The target is ribosome maturation factor RimM from Micrococcaceae.

Target sequence: MRLQVARIGKPHGIRGEVTVQVLTDNPEERFTAGEELIVVDGPVKTLTVKNVRWNKTILLLSFKEINDRNQAETLRGARLEIEVSDEPEDESDEWYEHELLDLKVMLDDQQVGVITALRTNPAQDLLVFEDTEGNEIYLPFVDEFVPEIDPEAGIVVITPPAGLLTLNSDDDSEKEEQ

Starting binder sequence: SELERLLRNPKQRRTYEIYLEFGEYIDNEVEYYKERVKKYGLEEDKKELKKLLRIKERLPKVVENWKMEGIREMQ

Backbone model:
Amino acid sequence: MRLQVARIGKPHGIRGEVTVQVLTDNPEERFTAGEELIVVDGPVKTLTVKNVRWNKTILLLSFKEINDRNQAETLRGARLEIEVSDEPEDESDEWYEHELLDLKVMLDDQQVGVITALRTNPAQDLLVFEDTEGNEIYLPFVDEFVPEIDPEAGIVVITPPAGLLTLNSDDDSEKEEQ
Amino acid sequence: SELERLLRNPKQRRTYEIYLEFGEYIDNEVEYYKERVKKYGLEEDKKELKKLLRIKERLPKVVENWKMEGIREMQ
């Protein structure tokens, strides 16, 4: 299970340090030199903590992969997560994002989109797909709404309640304006 | 109540709980992005906040429609 621990802010200094918004109760345990952090919505997949310091109330991180201010700027807005191996009830065989990417999303035997991501979080996992108009759709990833996944056939079958698929679309409101 | 009757069915109760969990996720993301927009003012954060607020605004009607359909099917 992955826990969100920080969001990266702006660069600090010239040696690749960044400010971070701390999102964990245990920053001293979560941010240690050598720790590998998962990067979400960033230019790289992982970052390895090089140095951790506090400047007054602001946490500053530097990473082995990031050596200057220009590199640090590319990280702005990214989320940092960790994999927690002691989460008790997730020993069951679960789907990984790479197993789901590019599968066709089927509703009532019609393709309505293509899987683009799996968002994991403590409250609820979300299946993310792009519909035929390019809208990003969030769907709770639960058996009740996703009764079948068939990678050999290249499909994911969904049975969402009516209206759920249009919640996430900016473009849906523009089309109804006219 | 009719909602209490609906929720005696384990599948309906599970679906309701999923909606509550989704709503909680959306509420938390709204608060997070409000803080980011206030602090950093990034355009990508503003776009995400707009999306999340739209979902937050629309979700209650979707849940209400689901409840009404479920109650009707118990008839």
């Amino acid at each position: 299970m992955r826990l969100q621990v920080a969001r990266i802010g702006k660069p600090h200094g010239i040696r690749g340090e960044v400010t971070v918004q701390v999102l964990t109760d245990n920053p001293e345990e979560r941010f240690t030199a050598g720790e590998e952090l998962i990067v979400v919505d960033g230019p790289v997949k992982t970052l390895t903590v090089k140095n951790v310091r506090w400047n007054k109330t602001i946490l500053l991180l530097s990473f082995k992969e990031i050596n200057d201010r220009n590199q640090a700027e590319t990280l702005r807005g990214a989320r940092l997560e960790i994999e927690v191996s002691d989460e008790p009830e997730d020993e069951s065989d679960e789907w990984y994002e790479h197993e789901l990417l590019d599968l066709k999303v089927m509703l009532d035997d019609q393709q309505v989109g293509v899987i683009t991501a799996l968002r994991t979080n403590p409250a609820q996992d979300l299946l993310v797909f792009e519909d035929t108009e390019g809208n990003e759709i969030y769907l709770p990833f639960v058996d009740e709404f996703v009764p079948e996944i068939d990678p050999e056939a290249g499909i994911v079958v969904i049975t969402p309640p009516a209206g759920l698929l249009t919640l996430n679309s900016d473009d849906d409101s523009e089309k109804e304006e006219q | 109540s009719e909602l209490e009757r609906l929720l005696r069915n384990p599948k309906q109760r599970r679906t309701y709980e999923i909606y509550l969990e989704f709503g909680e996720y959306i509420d938390n993301e709204v608060e997070y992005y409000k803080e980011r927009v206030k602090k950093y003012g990034l355009e990508e954060d503003k776009k995400e906040l707009k999306k999340l607020l739209r979902i937050k605004e629309r979700l209650p009607k979707v849940v209400e429609n689901w409840k009404m359909e479920g109650i009707r099917e118990m008839q």

All structures and outcomes described here come from computational prediction and assessment of the binding interface, not from measurement.

## Variant 1

The pair p.Tyr25Trp/p.Lys51Asn ranks about the same as the starting binder. On helix 2, Trp25 keeps the tyrosine's contacts with target Asn121 and Leu126 and also reaches Tyr138. On helix 3, Asn51 hydrogen-bonds to target Asn168 but gives up the lysine's salt bridge to Glu136 and its packing against Tyr138. Gains and losses may cancel, and the starting binder remains the working design.

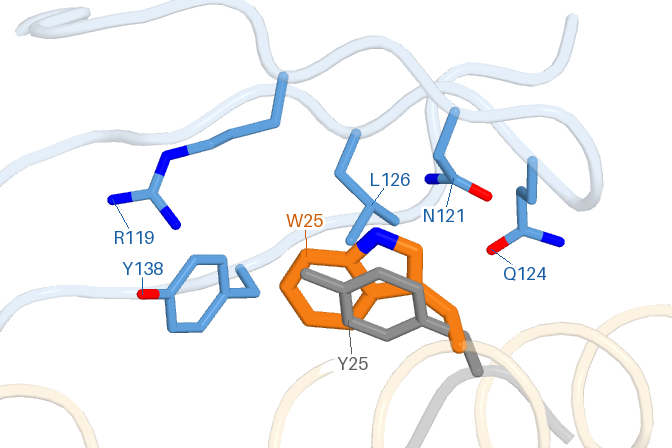
Binder p.Tyr25Trp is shown with the old side chain in gray, the new one in orange, and target residues including Asn121, Leu126 and Tyr138 in blue. The close-ups each come from a single predicted structure, whose polar contacts are dashed; the text counts only contacts that most of the models share.

## Variant 2

With p.Tyr33Trp/p.Glu48Ile, predicted binding is essentially unchanged. Position 33 on helix 2 has no stable contact with the target as either residue. Ile48 on helix 3 cannot make the glutamate's hydrogen bond to target Tyr138, and the binder shifts, bringing its Phe22 against target Leu167. That hydrogen bond appears dispensable. Neither substitution is kept.

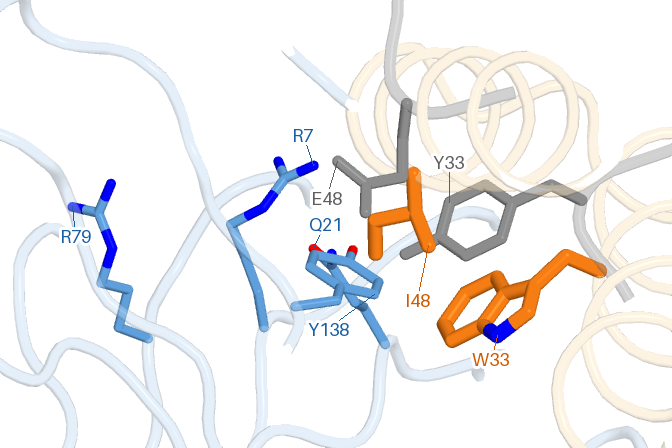
Binder p.Tyr33Trp/p.Glu48Ile is shown with target Arg7, Gln21, Arg79 and Tyr138.

## Variant 3

The substitutions p.Thr15Ile/p.Tyr19Phe make the modelled interaction far stronger and enter the working design. Both lie on helix 2. Thr15 only grazes target Glu144 and Phe145, whereas Ile15 packs against the Phe145 ring. Phe19 rests on target Pro161 as the tyrosine does, but lacks its hydroxyl. Removing polar groups beside these nonpolar target residues plausibly makes burial more favorable, although the contribution of each substitution cannot be separated.

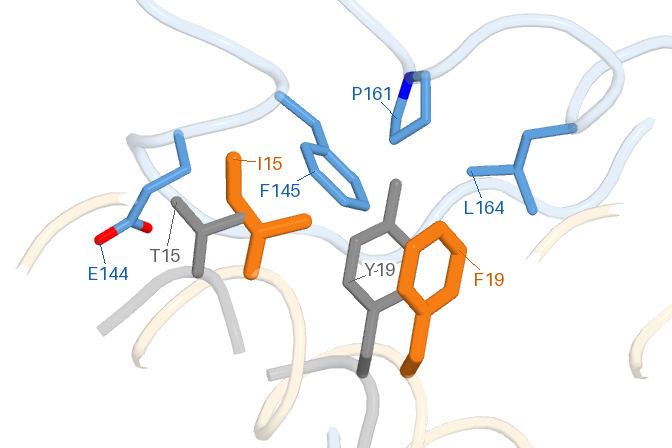
Binder p.Thr15Ile/p.Tyr19Phe appears with target Glu144, Phe145, Pro161 and Leu164.

## Variant 4

The combination p.Ile18Phe/p.Arg36Trp/p.Arg54His/p.Leu59Met ranks far worse and is dropped. The variant cannot be placed reliably on the target, so its contacts are unknown. In the working design, Ile18 sits among target Pro140, Val142, Glu144 and Phe145, and Arg54 bonds to target Asn168 and Asp170, while Arg36 and Leu59 make little or no contact. Crowding at position 18 or loss of charge at 54 could be responsible, but neither is isolated.

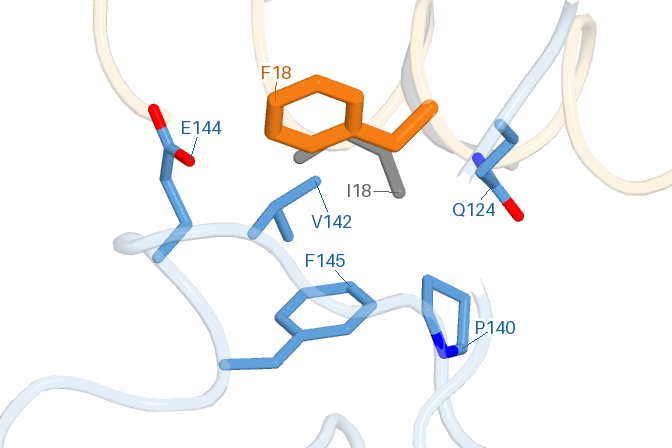
Binder p.Ile18Phe is laid onto the working design's pose, with target Gln124, Pro140, Val142, Glu144 and Phe145.

## Variant 5

Computed binding holds steady with p.Arg14Lys. The lysine on helix 2 still lies against target Glu144 but does not form the arginine's salt bridge, and binder Glu21 gains contact with target Gln124. The salt bridge therefore seems inessential here. The working design keeps Arg14.

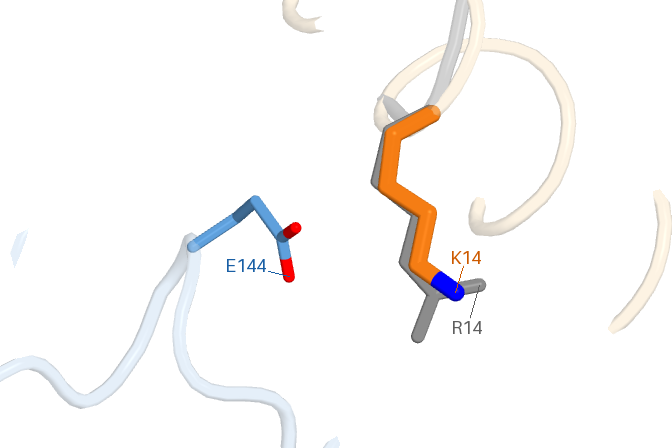
Binder p.Arg14Lys is shown with target Glu144, the old binder laid onto the new pose.

## Variant 6

The p.Ile55Val variant is predicted to bind worse and is not retained. Both side chains pack from helix 3 against target Tyr138 and Leu167, so the contact partners alone do not explain the result. Valine is one carbon smaller and may fill the space beside these residues less completely.

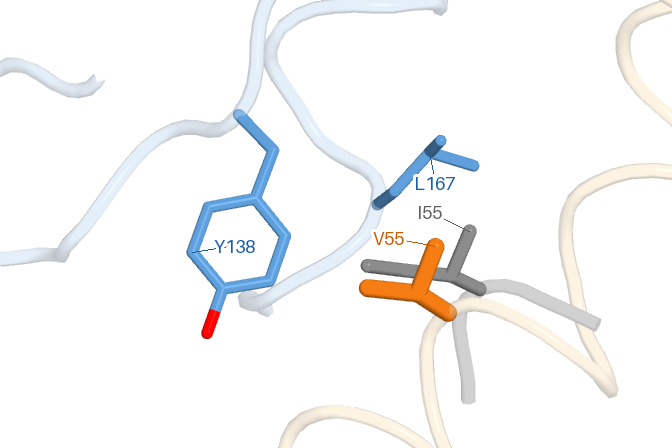
Binder p.Ile55Val is drawn with target Tyr138 and Leu167.

## Variant 7

Predicted binding is weaker with p.Ile15Val/p.Glu21Lys/p.Phe22Trp/p.Arg54Lys. Val15 still meets target Phe145, and position 21 stays at the fringe of the interface. Trp22 on helix 2 retains target Leu126, Tyr138 and Pro140 but loses Leu164. Lys54 preserves the salt bridge to target Asp170 without the arginine's hydrogen bonding and packing at Asn168. Poorer nonpolar fit at 15 or 22 may contribute, though no single cause is established. The working design stands.

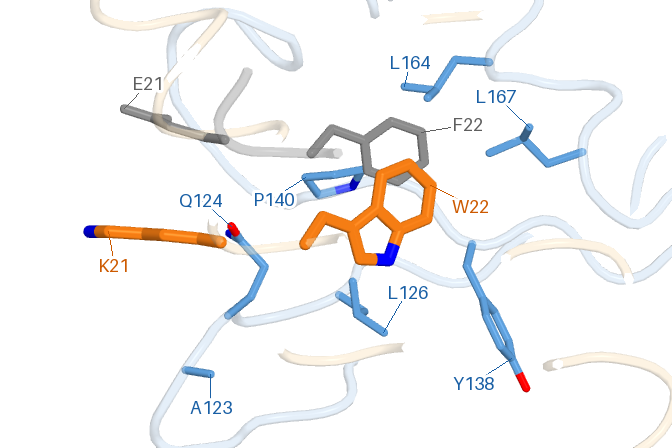
Binder p.Glu21Lys/p.Phe22Trp appears with target residues including Gln124, Leu126, Tyr138, Pro140 and Leu164.

## Variant 8

On its own, p.Ile18Thr ranks better, and it is carried forward. Thr18 on helix 2 keeps the packing against target Pro140, Val142 and Phe145, while losing contact with Glu144 and a backbone hydrogen bond to Gln124. Binder Lys11 and Ile15 now reach target Glu144 instead. The smaller, still β-branched side chain may let this stretch of helix settle more comfortably against the target loop.

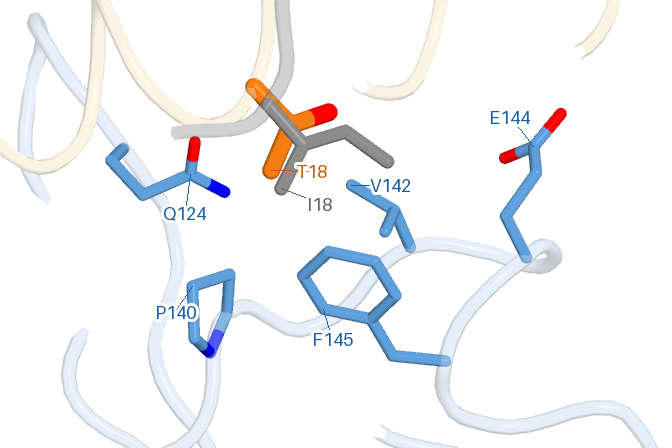
Binder p.Ile18Thr is shown with target Gln124, Pro140, Val142, Glu144 and Phe145.

## Variant 9

Computed binding goes up with p.Glu21Asn/p.Tyr40Thr/p.Asp45Tyr/p.Ile55Met, and all four substitutions join the working design. Asn21 keeps the contact with target Gln124, and Met55 keeps those with target Tyr138, Leu167 and Asn168. Thr40 and Tyr45 have no lasting target contact. As the pose shifts, binder Leu59 meets target Leu167, while binder Glu48 loses its hydrogen bond to target Tyr138. These contacts offer no clear explanation, although removing negative charge may suit a target site rich in acidic residues.

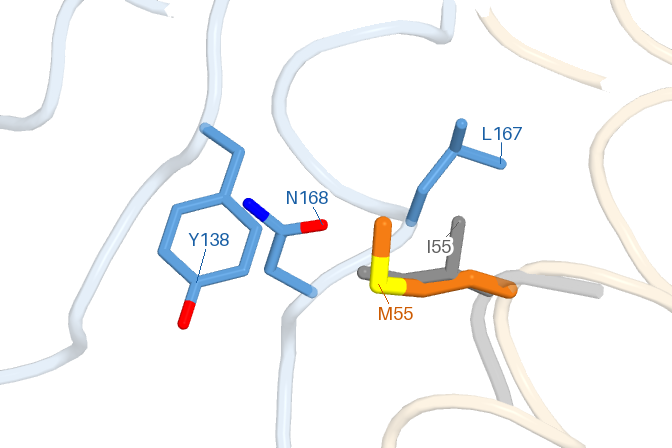
Binder p.Ile55Met is drawn with target Tyr138, Leu167 and Asn168.

## Variant 10

Introducing p.Arg58Val leaves the ranking about where it is. Valine on helix 3 maintains packing against target Leu167 but cannot replace the arginine's hydrogen bond to the Thr166 backbone. The binder moves, and its Arg54 gains contact with target Asn168. Nonpolar contact may be sufficient at position 58, but the working design retains arginine.

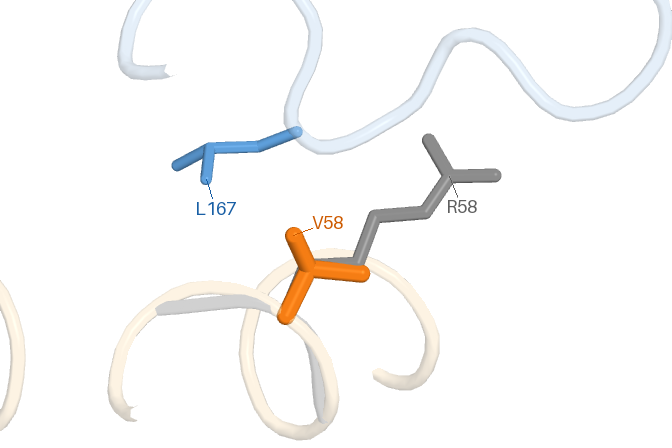
Binder p.Arg58Val is shown with target Leu167, the old binder superposed on the new pose.

## Variant 11

The set p.Asn28Glu/p.Arg54Lys/p.Met55Ile/p.Val63Phe is predicted to bind about as well as the working design and is not adopted. Lys54 keeps the salt bridge to target Asp170, and Ile55 has the same partners as methionine. Glu28 only brushes target Ala123, and Phe63 makes no consistent contact. In the shifted pose, binder Trp66 reaches target Pro161. The conservative exchanges at 54 and 55 appear to preserve the local chemistry.

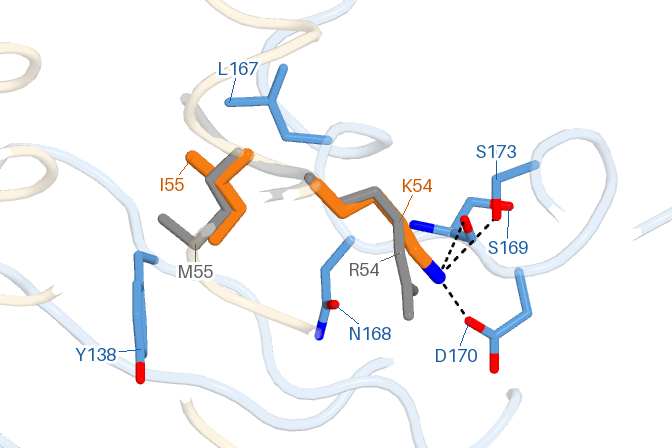
Binder p.Arg54Lys/p.Met55Ile appears with target residues including Tyr138, Leu167 and Asp170, the old binder laid onto the new pose.

## Variant 12

With the reversions p.Thr18Ile/p.Tyr45Asp, the modelled interaction gets weaker. Ile18 regains contact with target Glu144 as binder Lys11 and Ile15 lose theirs, reversing the exchange in variant 8. This agrees with a preference for threonine at 18. Position 45 on helix 3 has no stable contact either way, but an effect of its restored charge cannot be excluded. Thr18 and Tyr45 stay.

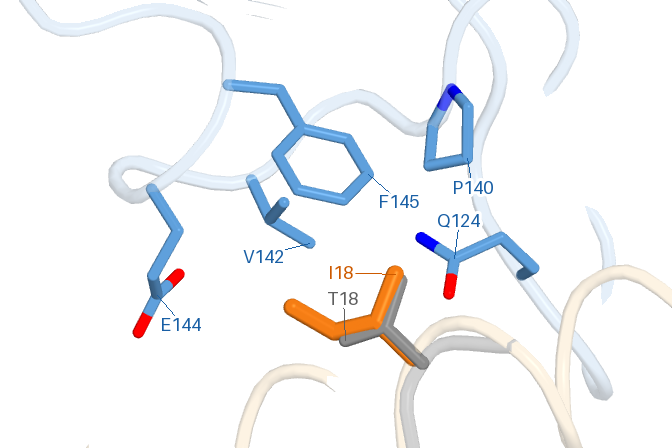
Binder p.Thr18Ile is shown with target Gln124, Pro140, Val142, Glu144 and Phe145, the old binder superposed on the new pose.

## Variant 13

Predicted binding changes little with p.Arg36Lys/p.Met55Ile/p.Val63Lys/p.Glu64Tyr. Of these positions only 55 engages the target, and isoleucine again covers Tyr138, Leu167 and Asn168. A shift in pose brings binder Arg54 against target Asn168 and separates binder Leu59 from target Leu167, suggesting that the Leu59 contact is not critical. None of the substitutions is kept.

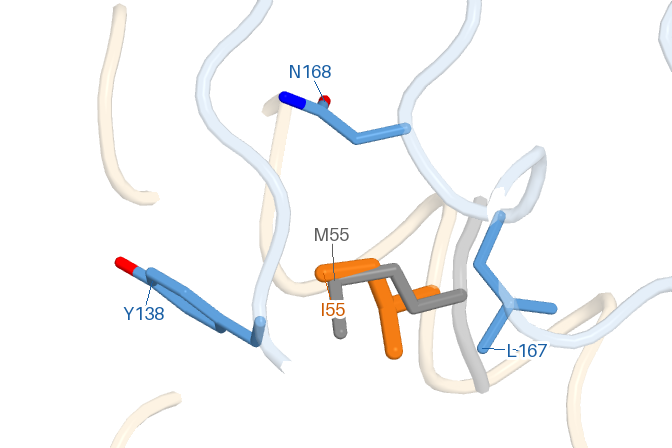
Binder p.Met55Ile is drawn with target Tyr138, Leu167 and Asn168.

## Variant 14

For p.Phe19Met/p.Arg54Gln/p.Met55Phe/p.Arg58Trp, computed binding goes down sharply. Met19 still touches target Pro161. Gln54 loses the salt bridge to target Asp170 and the hydrogen bond to the Ser169 backbone, and Phe55 retains only target Leu167. Trp58 also lies on Leu167, but hydrogen-bonds to the target backbone at Gly163 instead of Thr166. Less positive charge and more bulk on helix 3 may together spoil the fit, and losing the ring at 19 could also matter. The variant is discarded.

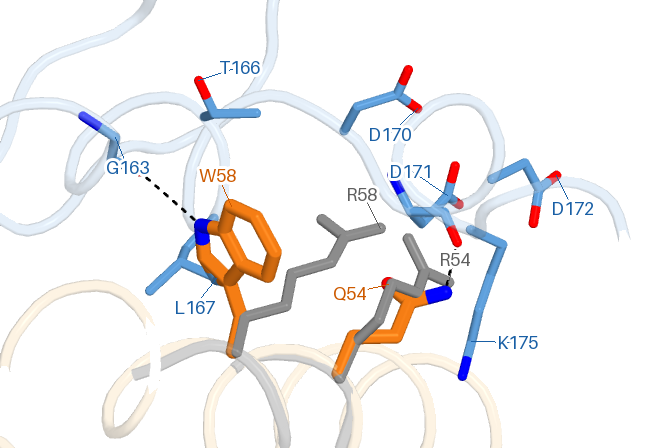
Binder p.Arg54Gln/p.Arg58Trp appears with target residues including Gly163, Thr166, Leu167 and Asp170, the old binder laid onto the new pose.

## Variant 15

The combination p.Arg14Lys/p.Arg36Lys/p.Glu44Lys/p.Met55Ile ranks roughly level with the working design, which is retained. Lys14 lies against target Val142 and Glu144 without a salt bridge, and positions 36 and 44 make no regular contact. Ile55 keeps target Tyr138 and Leu167 but loses Asn168. Hydrogen bonds from binder Glu48 and Arg54 to target Tyr138 and Asn168, respectively, may offset the losses. The added positive charge brings no evident benefit.

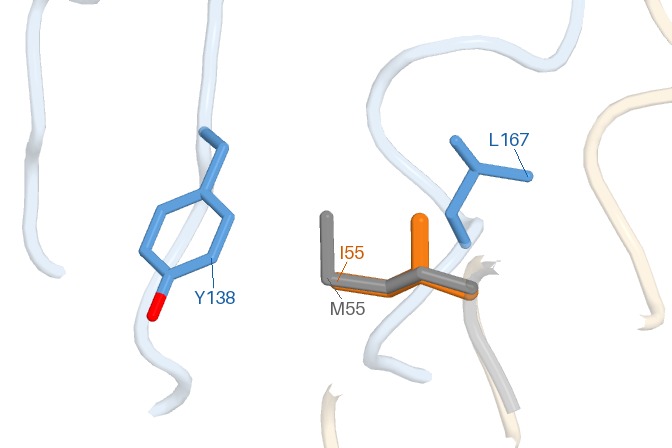
Binder p.Met55Ile is shown with target Tyr138 and Leu167, the old binder superposed on the new pose.

## Variant 16

After p.Met55Glu, the modelled interaction is about as strong as before. Glutamate loses target Tyr138 but packs against Leu167 and Asn168 and hydrogen-bonds to the latter. Binder Leu59 also parts from target Leu167. The glutamate's methylene groups may supply enough packing while its carboxylate finds a polar partner, so position 55 need not be strictly hydrophobic. Met55 remains in the working design.

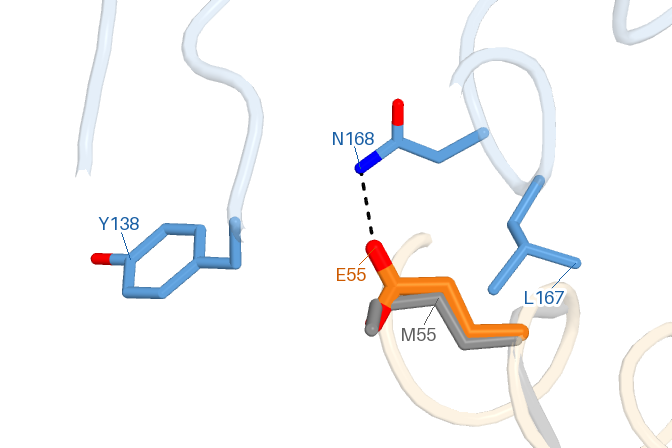
Binder p.Met55Glu is drawn with target Tyr138, Leu167 and Asn168.

## Variant 17

The substitutions p.Arg14Lys/p.Glu24Ser/p.Arg54Lys/p.Met55Ile make no appreciable difference to computed binding and are not kept. Lys14 and Lys54 still touch the target, but without the salt bridges to Glu144 and Asp170. Ser24 on helix 2 loses contact with target Ala123, while Ile55 keeps the methionine's partners. The pose shifts, removing the hydrogen bond from binder Arg58 to target Thr166 and restoring that from binder Glu48 to target Tyr138. These polar contacts appear largely exchangeable.

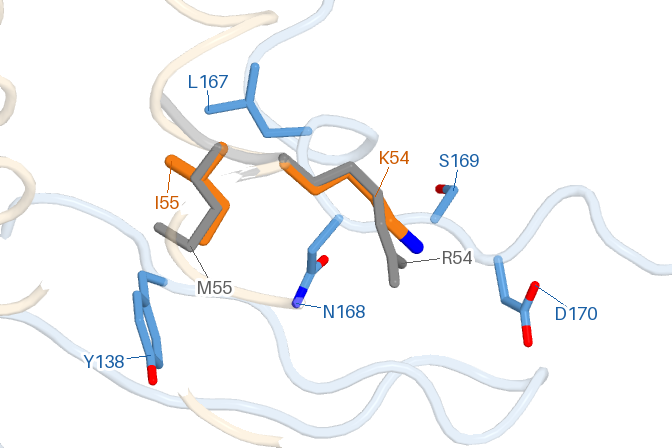
Binder p.Arg54Lys/p.Met55Ile appears with target residues including Tyr138, Leu167, Asn168 and Asp170, the old binder laid onto the new pose.

## Final design and target preferences

The best design overall is variant 9, which ranks far better than the start and has a confidently predicted interface. It carries p.Thr15Ile/p.Ile18Thr/p.Tyr19Phe/p.Glu21Asn/p.Tyr40Thr/p.Asp45Tyr/p.Ile55Met.

Final binder sequence: SELERLLRNPKQRRIYETFLNFGEYIDNEVEYYKERVKKTGLEEYKKELKKLLRMKERLPKVVENWKMEGIREMQ

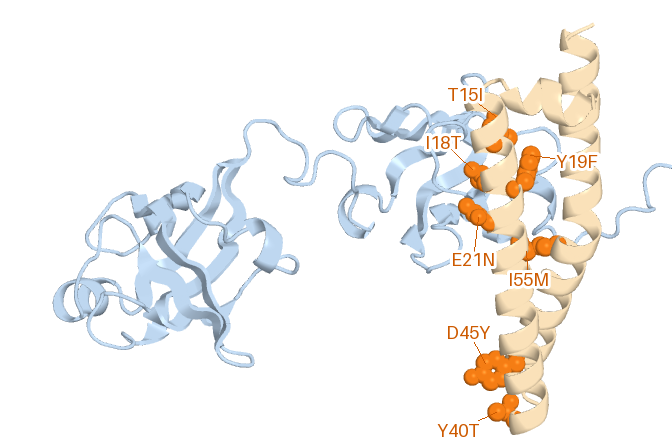
The whole final complex is shown with the target in pale blue, the binder in pale orange, and side chains that differ from the start as orange spheres.

The predictions favor a largely nonpolar face on binder helix 2. Ile15 and Phe19, supported as a pair, cover target Phe145 and Pro161. The compact Thr18 is preferred to isoleucine against target Pro140, Val142 and Phe145. Phe22 spans target Leu126, Tyr138, Pro140, Leu164 and Leu167, although it is never varied alone.

On helix 3, binder positions 55 and 58 pack against target Leu167. Methionine, isoleucine and glutamate all serve at 55, whereas the shorter valine ranks worse, and 58 accepts arginine or valine. Arginine or lysine is tolerated at 54, near target Asn168 and Asp170, and the salt bridges from binder positions 14 and 54 appear optional.

Besides Val55, the predictions caution against larger aromatic side chains at 18, 22, 55 and 58 and against losing the positive charge at 54. That evidence is less direct, because these changes occur only alongside other substitutions.